# Study guide: a two-helix grip on an esterase-domain protein

Target sequence: MGKIVVNIVGDSIVNGNSFSKIESDKILFNNFGVNGEMSSNVLYRIDSLLDCDLLVLFYGLNDFLNGMSVDYVVENTEKILQKSKSKVLLCIPQMVNTKELRFIFNPEGINRKLEKLYDEYIKLNFNNFKILNFYYLLKEVELFDGIHPNEKTHEDMKKVFLEFLEVNYGFYK

Starting binder sequence: VTEAQREAVRNRALGFVSNVDEIEDPAEVEGHFDAIEAIAEELGLDEILREIRRARREVRRARQ

The predicted pose of the binder on its target:
């Protein structure tokens, strides 16, 4: 009948090639990336985006770059999970580059927050979500400013995302 | 430098400045600004760098 509807909500990384321009006969991918958004910004606008078969949430880096805690992100994510009647895919962003120390304040601290975010997400007491952990799945990333993927890394992320959907939801039959 | 890369740096700066009041430690605030200016310089984003420096001065004045 109709296509499976996937709403992808997040920040500038959602706007990149990782999650945009995905063609499928069986799946409608709606891209709702907004550059610079934190978990709180996504929560603010999420009510109009909940009508889908899968809600994909990709955020957290901007929260941490702006000095927010892991608990801040988890609390906002809990509020979204409470609102969603649909399945939710929680994405953990890729690591930041620690080799260019002058480009990122405390990059090891940001990467520790990304690891802790996963540790907290697996403790969440909801039955409507799964986790896609780009931080662990992408062994090497190419980031033009130590934070944002270049074209190659976007392509790697797209492959990981689409494979995850097939394996975990059967969406590419 | 692509328009997407330029916009990413601008949005990082704006996001940080919009939330800077959540950071009590002045050294942390300065560290974040140092990092944002460094990437703007590396990418040759002269207009954005001037905007960042203006915002930095305003933040310093407001926190005196």

The target is an SGNH hydrolase-type esterase domain-containing protein from Peptoniphilus, and the binder is a 64-residue minibinder. Every structure here is a computed model, and every change in binding is a model's forecast, not a laboratory observation.

The starting binder meets the target through its first two helices. Helix 1 runs past the target's Phe144, His148 and Ile147, then Asn66, Met38 and Met68. Helix 2 covers the target's Arg102, Phe103, Ile104 and Phe105. The site is therefore largely greasy, with polar and charged spots among the hydrophobic ones.

Each candidate below is built on the parent, the best design so far. Try to guess each outcome before reading the answer.

## Helix 1 near Asn35, and helix 2 across from it

What happens with E7N + N11L? Both sit on helix 1. In the parent, Glu7 has no steady target contact and Asn11 only grazes the target's Asn35.

Prediction: the candidate scores far below the parent, which stays in place. The model finds no placement it trusts, so no new contacts can be read. The old contacts are too slight to explain so large a drop.

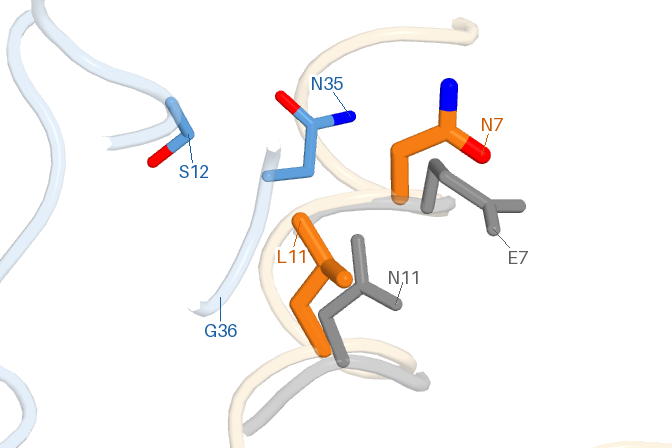
N11L + E7N laid onto the earlier pose, near target residues Ser12, Asn35 and Gly36, with the old side chains gray, the new ones orange and the target's residues blue. The close-ups each come from a single predicted structure, whose polar contacts are dashed; the description keeps to bonds found in a majority of the models.

What do V9L + H32A + E42A do together? Val9, on helix 1, touches nothing steadily. On helix 2, His32 rests against the target's Phe105, while Glu42 forms a salt bridge with Arg102 and touches Phe103.

Prediction: this combination is computed to be very unfavorable, and the parent is kept. The binding pose is again uncertain. Alanine at 42 removes the negative charge that pairs with Arg102, a likely part of the loss.

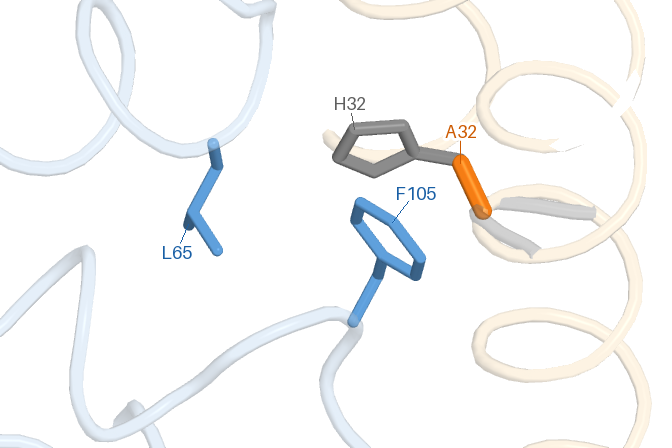
H32A laid onto the earlier pose, with target residues Leu65 and Phe105.

How does E7Y + E22D + D34E compare? Glu7 is free of steady contact, Glu22 on helix 1 lies against the target's Met68, and Asp34 on helix 2 brushes Arg102.

Prediction: binding is predicted to be far weaker, so the parent does not change. No reliable pose emerges. Two of the three substitutions keep their negative charge, and the recorded contacts do not account for the size of the fall.

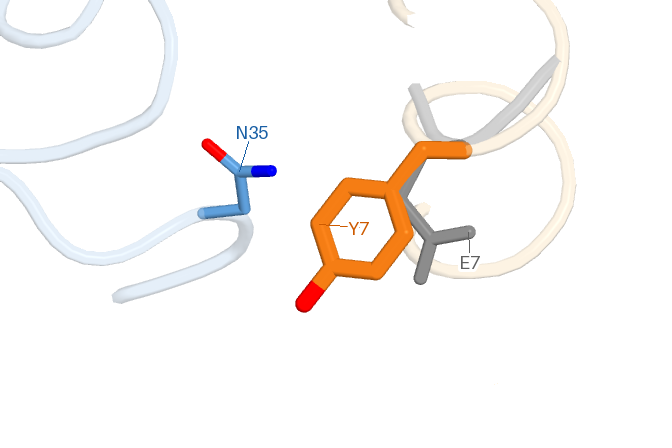
E7Y laid onto the earlier pose, with target residue Asn35.

## Arg12 and Glu42

Can R12W + E42D hold the site? Arg12, on helix 1, has a side-chain hydrogen bond to the backbone of the target's Phe103 and touches Ile147. Glu42 pairs with Arg102 and touches Phe103.

Prediction: the candidate is expected to bind much more weakly, and the parent remains. Its pose cannot be trusted. Tryptophan lacks arginine's charge, and aspartate is shorter than glutamate; either could matter.

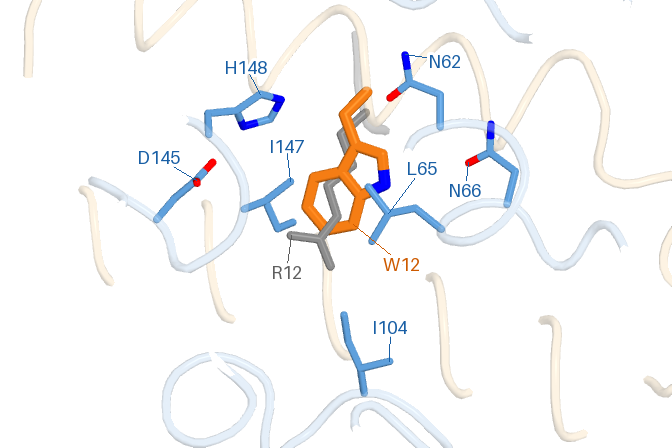
R12W with target residues Asn62, Leu65, Asn66, Ile104, Asp145, Ile147 and His148.

What if the same two positions become nonpolar, in R12M + E42I + L43A? The contacts of Arg12 and Glu42 are as just described, and Leu43 on helix 2 has no steady contact.

Prediction: these substitutions are predicted to destabilize the complex strongly, leaving the parent as it was. No dependable interface can be described. Isoleucine cannot form the salt bridge to Arg102, which probably contributes.

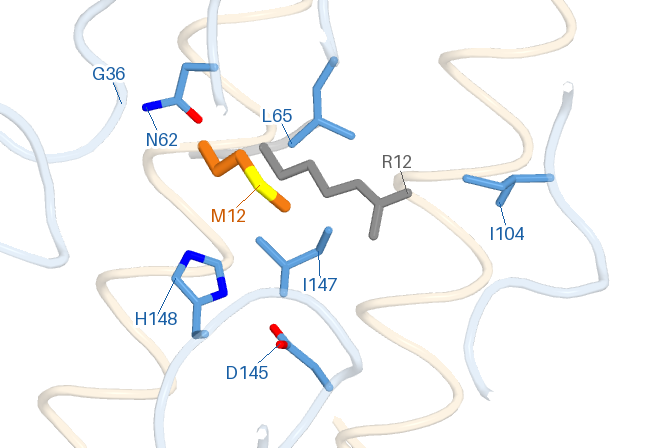
R12M with target residues Gly36, Asn62, Leu65, Ile104, Asp145, Ile147 and His148.

## The Phe103 to Phe105 strip and the Phe144 end

How does Q5I + A35E fare? Gln5, on helix 1, lies against the target's Phe144. Ala35, on helix 2, touches Phe103 and Ile104.

Prediction: far below the parent is where this one scores, and it is not carried forward. The model loses confidence in the pose. Glutamate puts bulk and charge where a small alanine met greasy residues, a plausible cause.

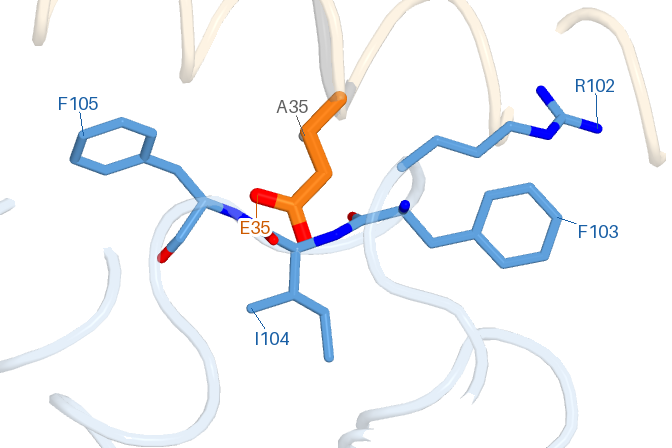
A35E laid onto the earlier pose, with target residues Arg102, Phe103, Ile104 and Phe105.

Would Q5L + H32W fit? Gln5 touches the target's Phe144, and His32 touches Phe105.

Prediction: the pair is computed to be highly unfavorable, and the parent stands. Where the new side chains would settle is unclear. Tryptophan is much larger than histidine, so crowding is possible, though Q5L could share the blame.

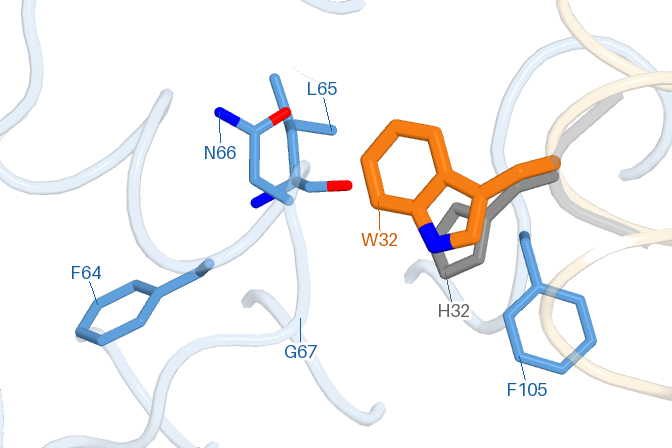
H32W laid onto the earlier pose, with target residues Phe64, Leu65, Asn66, Gly67 and Phe105.

And Q5Y + F16Y + I23T? Gln5 touches the target's Phe144. Phe16, on helix 1, has a backbone hydrogen bond to Asn66, and Ile23, in the loop between the helices, skims Asn66.

Prediction: much weaker binding is predicted, so the parent is retained. The model offers no firm pose, and the contacts do not show which substitution is at fault.

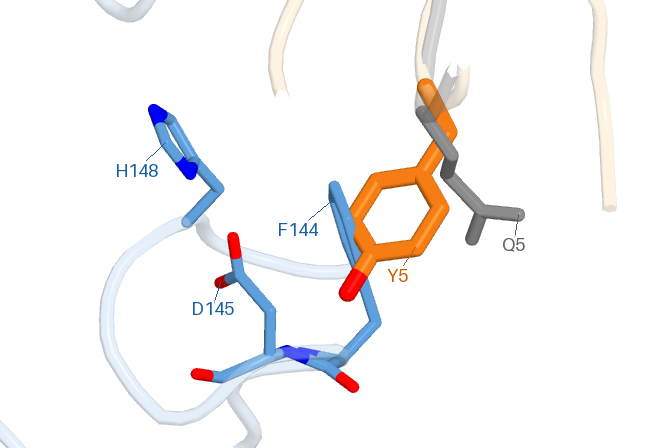
Q5Y laid onto the earlier pose, with target residues Phe144, Asp145 and His148.

## Helix 1 beside Met68 and Tyr72

What does S18E + E22R + I39A change? Ser18, on helix 1, has no steady contact. Glu22 lies against the target's Met68, and Ile39, on helix 2, against Phe103 and Asp145.

Prediction: this candidate is predicted to bind far more tightly and becomes the new parent. Arg22 touches Met68 and Tyr72, Ala39 only grazes Phe103, and Glu18 still touches nothing steadily. Elsewhere, Glu7 hydrogen-bonds to Asn35 and Asn11 to its backbone, while contacts with Phe144, His148 and Ile147 disappear. The smaller Ala39 may allow this shift, but the three substitutions are not separated.

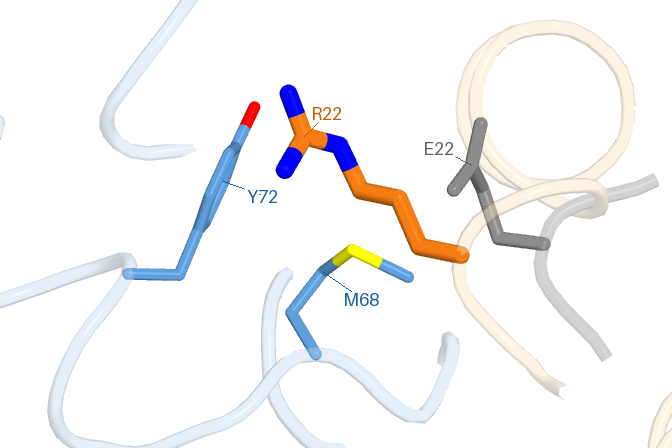
E22R with target residues Met68 and Tyr72.

How does F16L + R22H act on this new parent? Phe16 now rests against the target's Asn66, and Arg22 touches Met68 and Tyr72.

Prediction: the candidate scores below the parent, by a clear but not extreme margin, and is dropped. Leu16 barely reaches Asn66, and His22 keeps Tyr72 but loses Met68. Both new side chains are smaller, which fits the thinner contact.

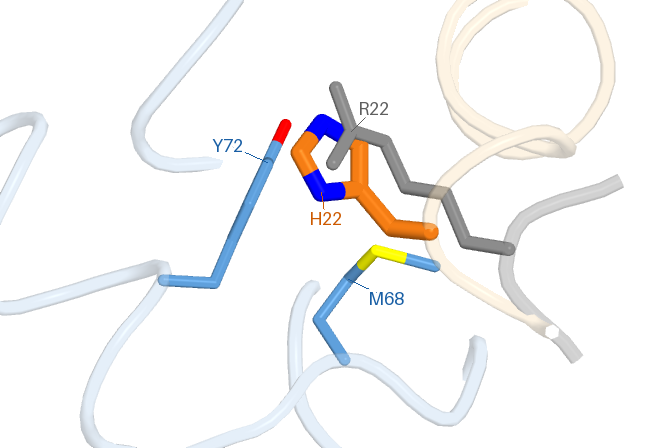
R22H with target residues Met68 and Tyr72.

## Asn66 and its surroundings

What follows from E7K + H32F? Glu7 hydrogen-bonds to the target's Asn35. His32 has a side-chain hydrogen bond to the backbone of Leu65 and touches Asn66 and Phe105.

Prediction: the complex is predicted to be strongly destabilized, and the parent is kept. No trustworthy pose remains. Phenylalanine stays aromatic but cannot replace histidine's hydrogen bond, a likely cost; E7K also reverses a charge.

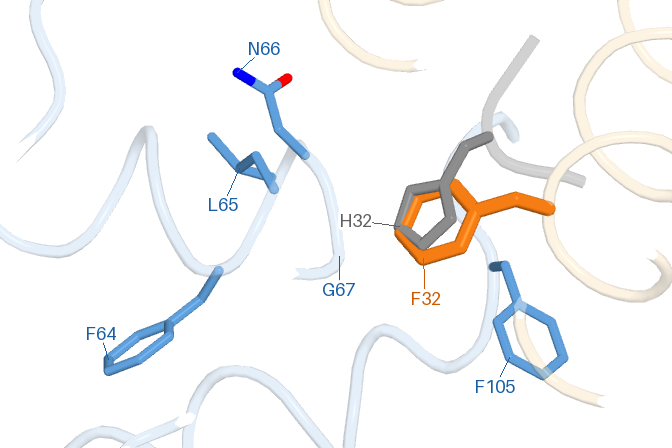
H32F with target residues Phe64, Leu65, Asn66, Gly67 and Phe105.

Does F16Q + D34W help or hurt? Phe16 rests against the target's Asn66, and Asp34 brushes Arg102.

Prediction: the pair is computed to be favorable, scoring plainly above the parent, and it becomes the new parent. Gln16 hydrogen-bonds to both Asn66 and its backbone, while Trp34 has no steady contact. Arg12 gives up its bond to Phe103's backbone, gains a backbone-to-backbone bond with Gly36, and touches Asn62 and Leu65. A polar side chain suits polar Asn66, though D34W's share is unknown.

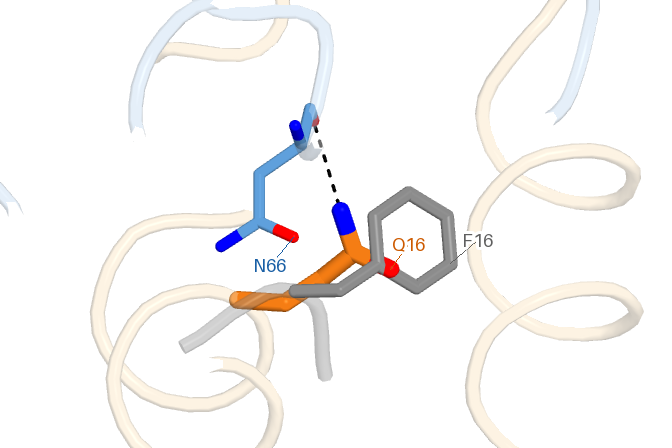
F16Q with target residue Asn66.

## The turn and the start of helix 2

What becomes of E24Y + E28I + E42I? Glu24, in the loop, shares a backbone-to-backbone hydrogen bond with the target's Gly67, touches Ser69 and forms a salt bridge with Lys113. Glu28, on helix 2, touches Phe105 and hydrogen-bonds to Asn106. Glu42 pairs with Arg102.

Prediction: the candidate is expected to bind far more weakly, and the parent stays. The pose is not reliable. All three substitutions remove a negative charge, including the partners of Lys113 and Arg102, which probably hurts.

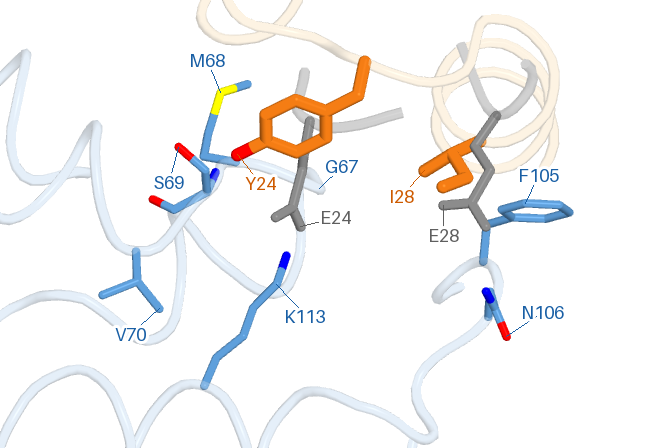
E24Y + E28I laid onto the earlier pose, with target residues Gly67, Met68, Ser69, Val70, Phe105, Asn106 and Lys113.

## Helix 1, from Asn66 to Tyr72

What is the effect of A4E + A13F + Q16F? Ala4 grazes the target's Asn35, Ala13 has no steady contact, and Gln16 hydrogen-bonds to Asn66 and its backbone.

Prediction: the result falls far below the parent, which is unchanged. Here the pose can be read: Phe16 still touches Asn66 without hydrogen bonds, Glu4 and Phe13 find no steady contact, and Arg12 returns to Phe103's backbone, losing Gly36, Asn62 and Leu65. Losing Gln16's polar group likely contributes.

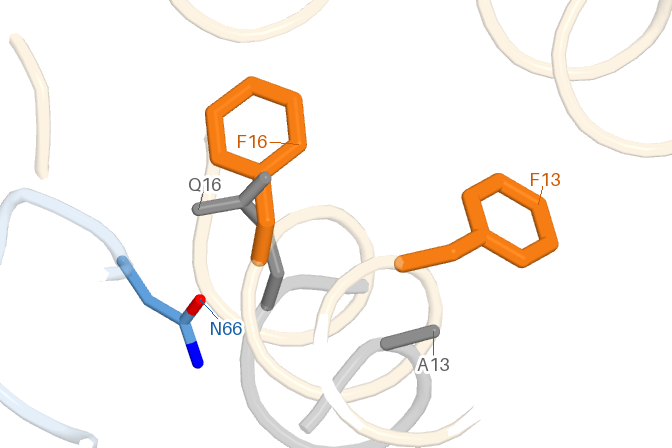
Q16F + A13F with target residue Asn66.

How does N19G + R22Y + A39W compare? Asn19 touches the target's Met38, Met68 and Tyr72 and hydrogen-bonds to Tyr72. Arg22 touches Tyr72 and forms a salt bridge with Glu75. Ala39 touches Phe103.

Prediction: binding is predicted to be much weaker, and the parent holds. Gly19 makes only slight contact, Tyr22 keeps Tyr72 but not the salt bridge, and Trp39 still meets Phe103. Glu18 gains a hydrogen bond to Asn41, but Glu7 and Ala8 lose Asn35. Glycine has no side chain to replace asparagine's contacts, one probable cost.

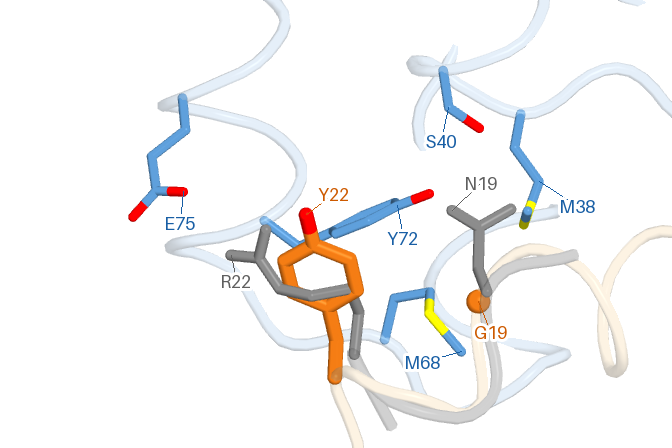
N19G + R22Y with target residues Met38, Ser40, Met68, Tyr72 and Glu75.

What of N19Q + R22I + A35M? Asn19 and Arg22 have the contacts just given, and Ala35 touches the target's Phe103, Ile104 and Phe105.

Prediction: the trio is computed to be very unfavorable, so the parent remains. The model commits to no pose. Isoleucine cannot pair with Glu75, a likely factor, while the longer Gln19 and Met35 may also disturb the fit.

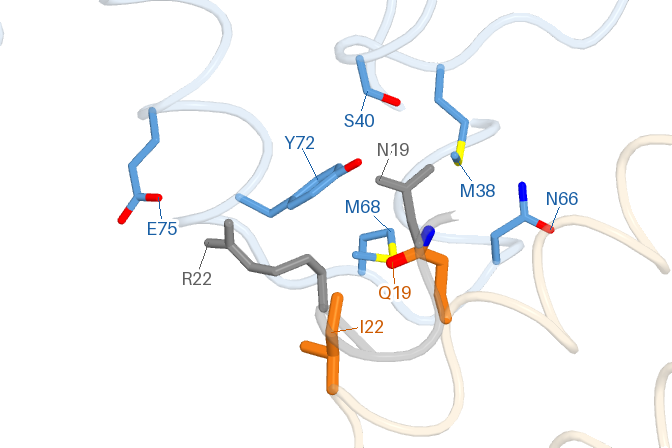
N19Q + R22I with target residues Met38, Ser40, Asn66, Met68, Tyr72 and Glu75.

## What this target wants from a binder

The best design overall is the F16Q + D34W candidate, which also carries S18E, E22R and I39A. It is predicted to bind far more tightly than the starting design.

Final binder sequence: VTEAQREAVRNRALGQVENVDRIEDPAEVEGHFWAIEAAAEELGLDEILREIRRARREVRRARQ

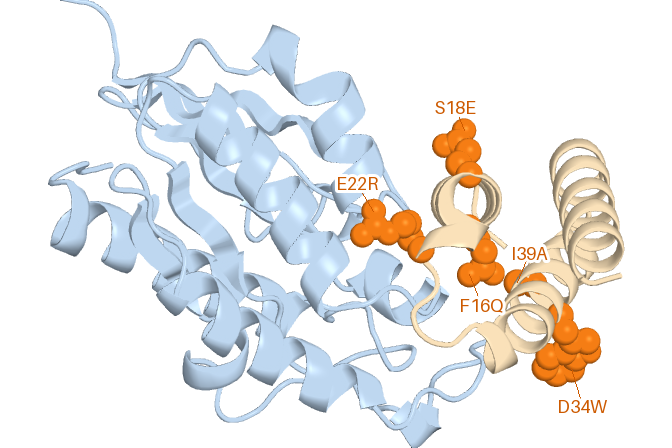
The whole final complex, with the target pale blue, the binder pale orange and the side chains that differ from the start shown as orange spheres.

Every candidate combined substitutions, so these lessons are tendencies, not proofs about single residues.

On helix 1, the predictions favor polar side chains: Glu7 and Asn11 at Asn35, Gln16 at Asn66, and Asn19 at Tyr72. At 16, the candidates with leucine or a return to phenylalanine score lower than their parents. At 22, arginine can touch Tyr72 and pair with Glu75; candidates with histidine, tyrosine or isoleucine there all fall. Arg12 is best left alone, though both of its replacements came with changes at Glu42.

In the turn and on helix 2, the predictions favor negative charge: Glu24 for Lys113 and Glu42 for Arg102, with Glu28 bonding to Asn106. Every candidate altering Glu42 does far worse, even the one that keeps the charge on a shorter side chain. His32 also looks hard to replace, since alanine, tryptophan and phenylalanine all appear in failing combinations.

Against Phe103, Ile104 and Phe105, small residues are favored: Ala35, Ala38 and Ala39. The predictions advise against bulk at 35 or 39, and against trading the charged and hydrogen-bonding residues for greasy ones.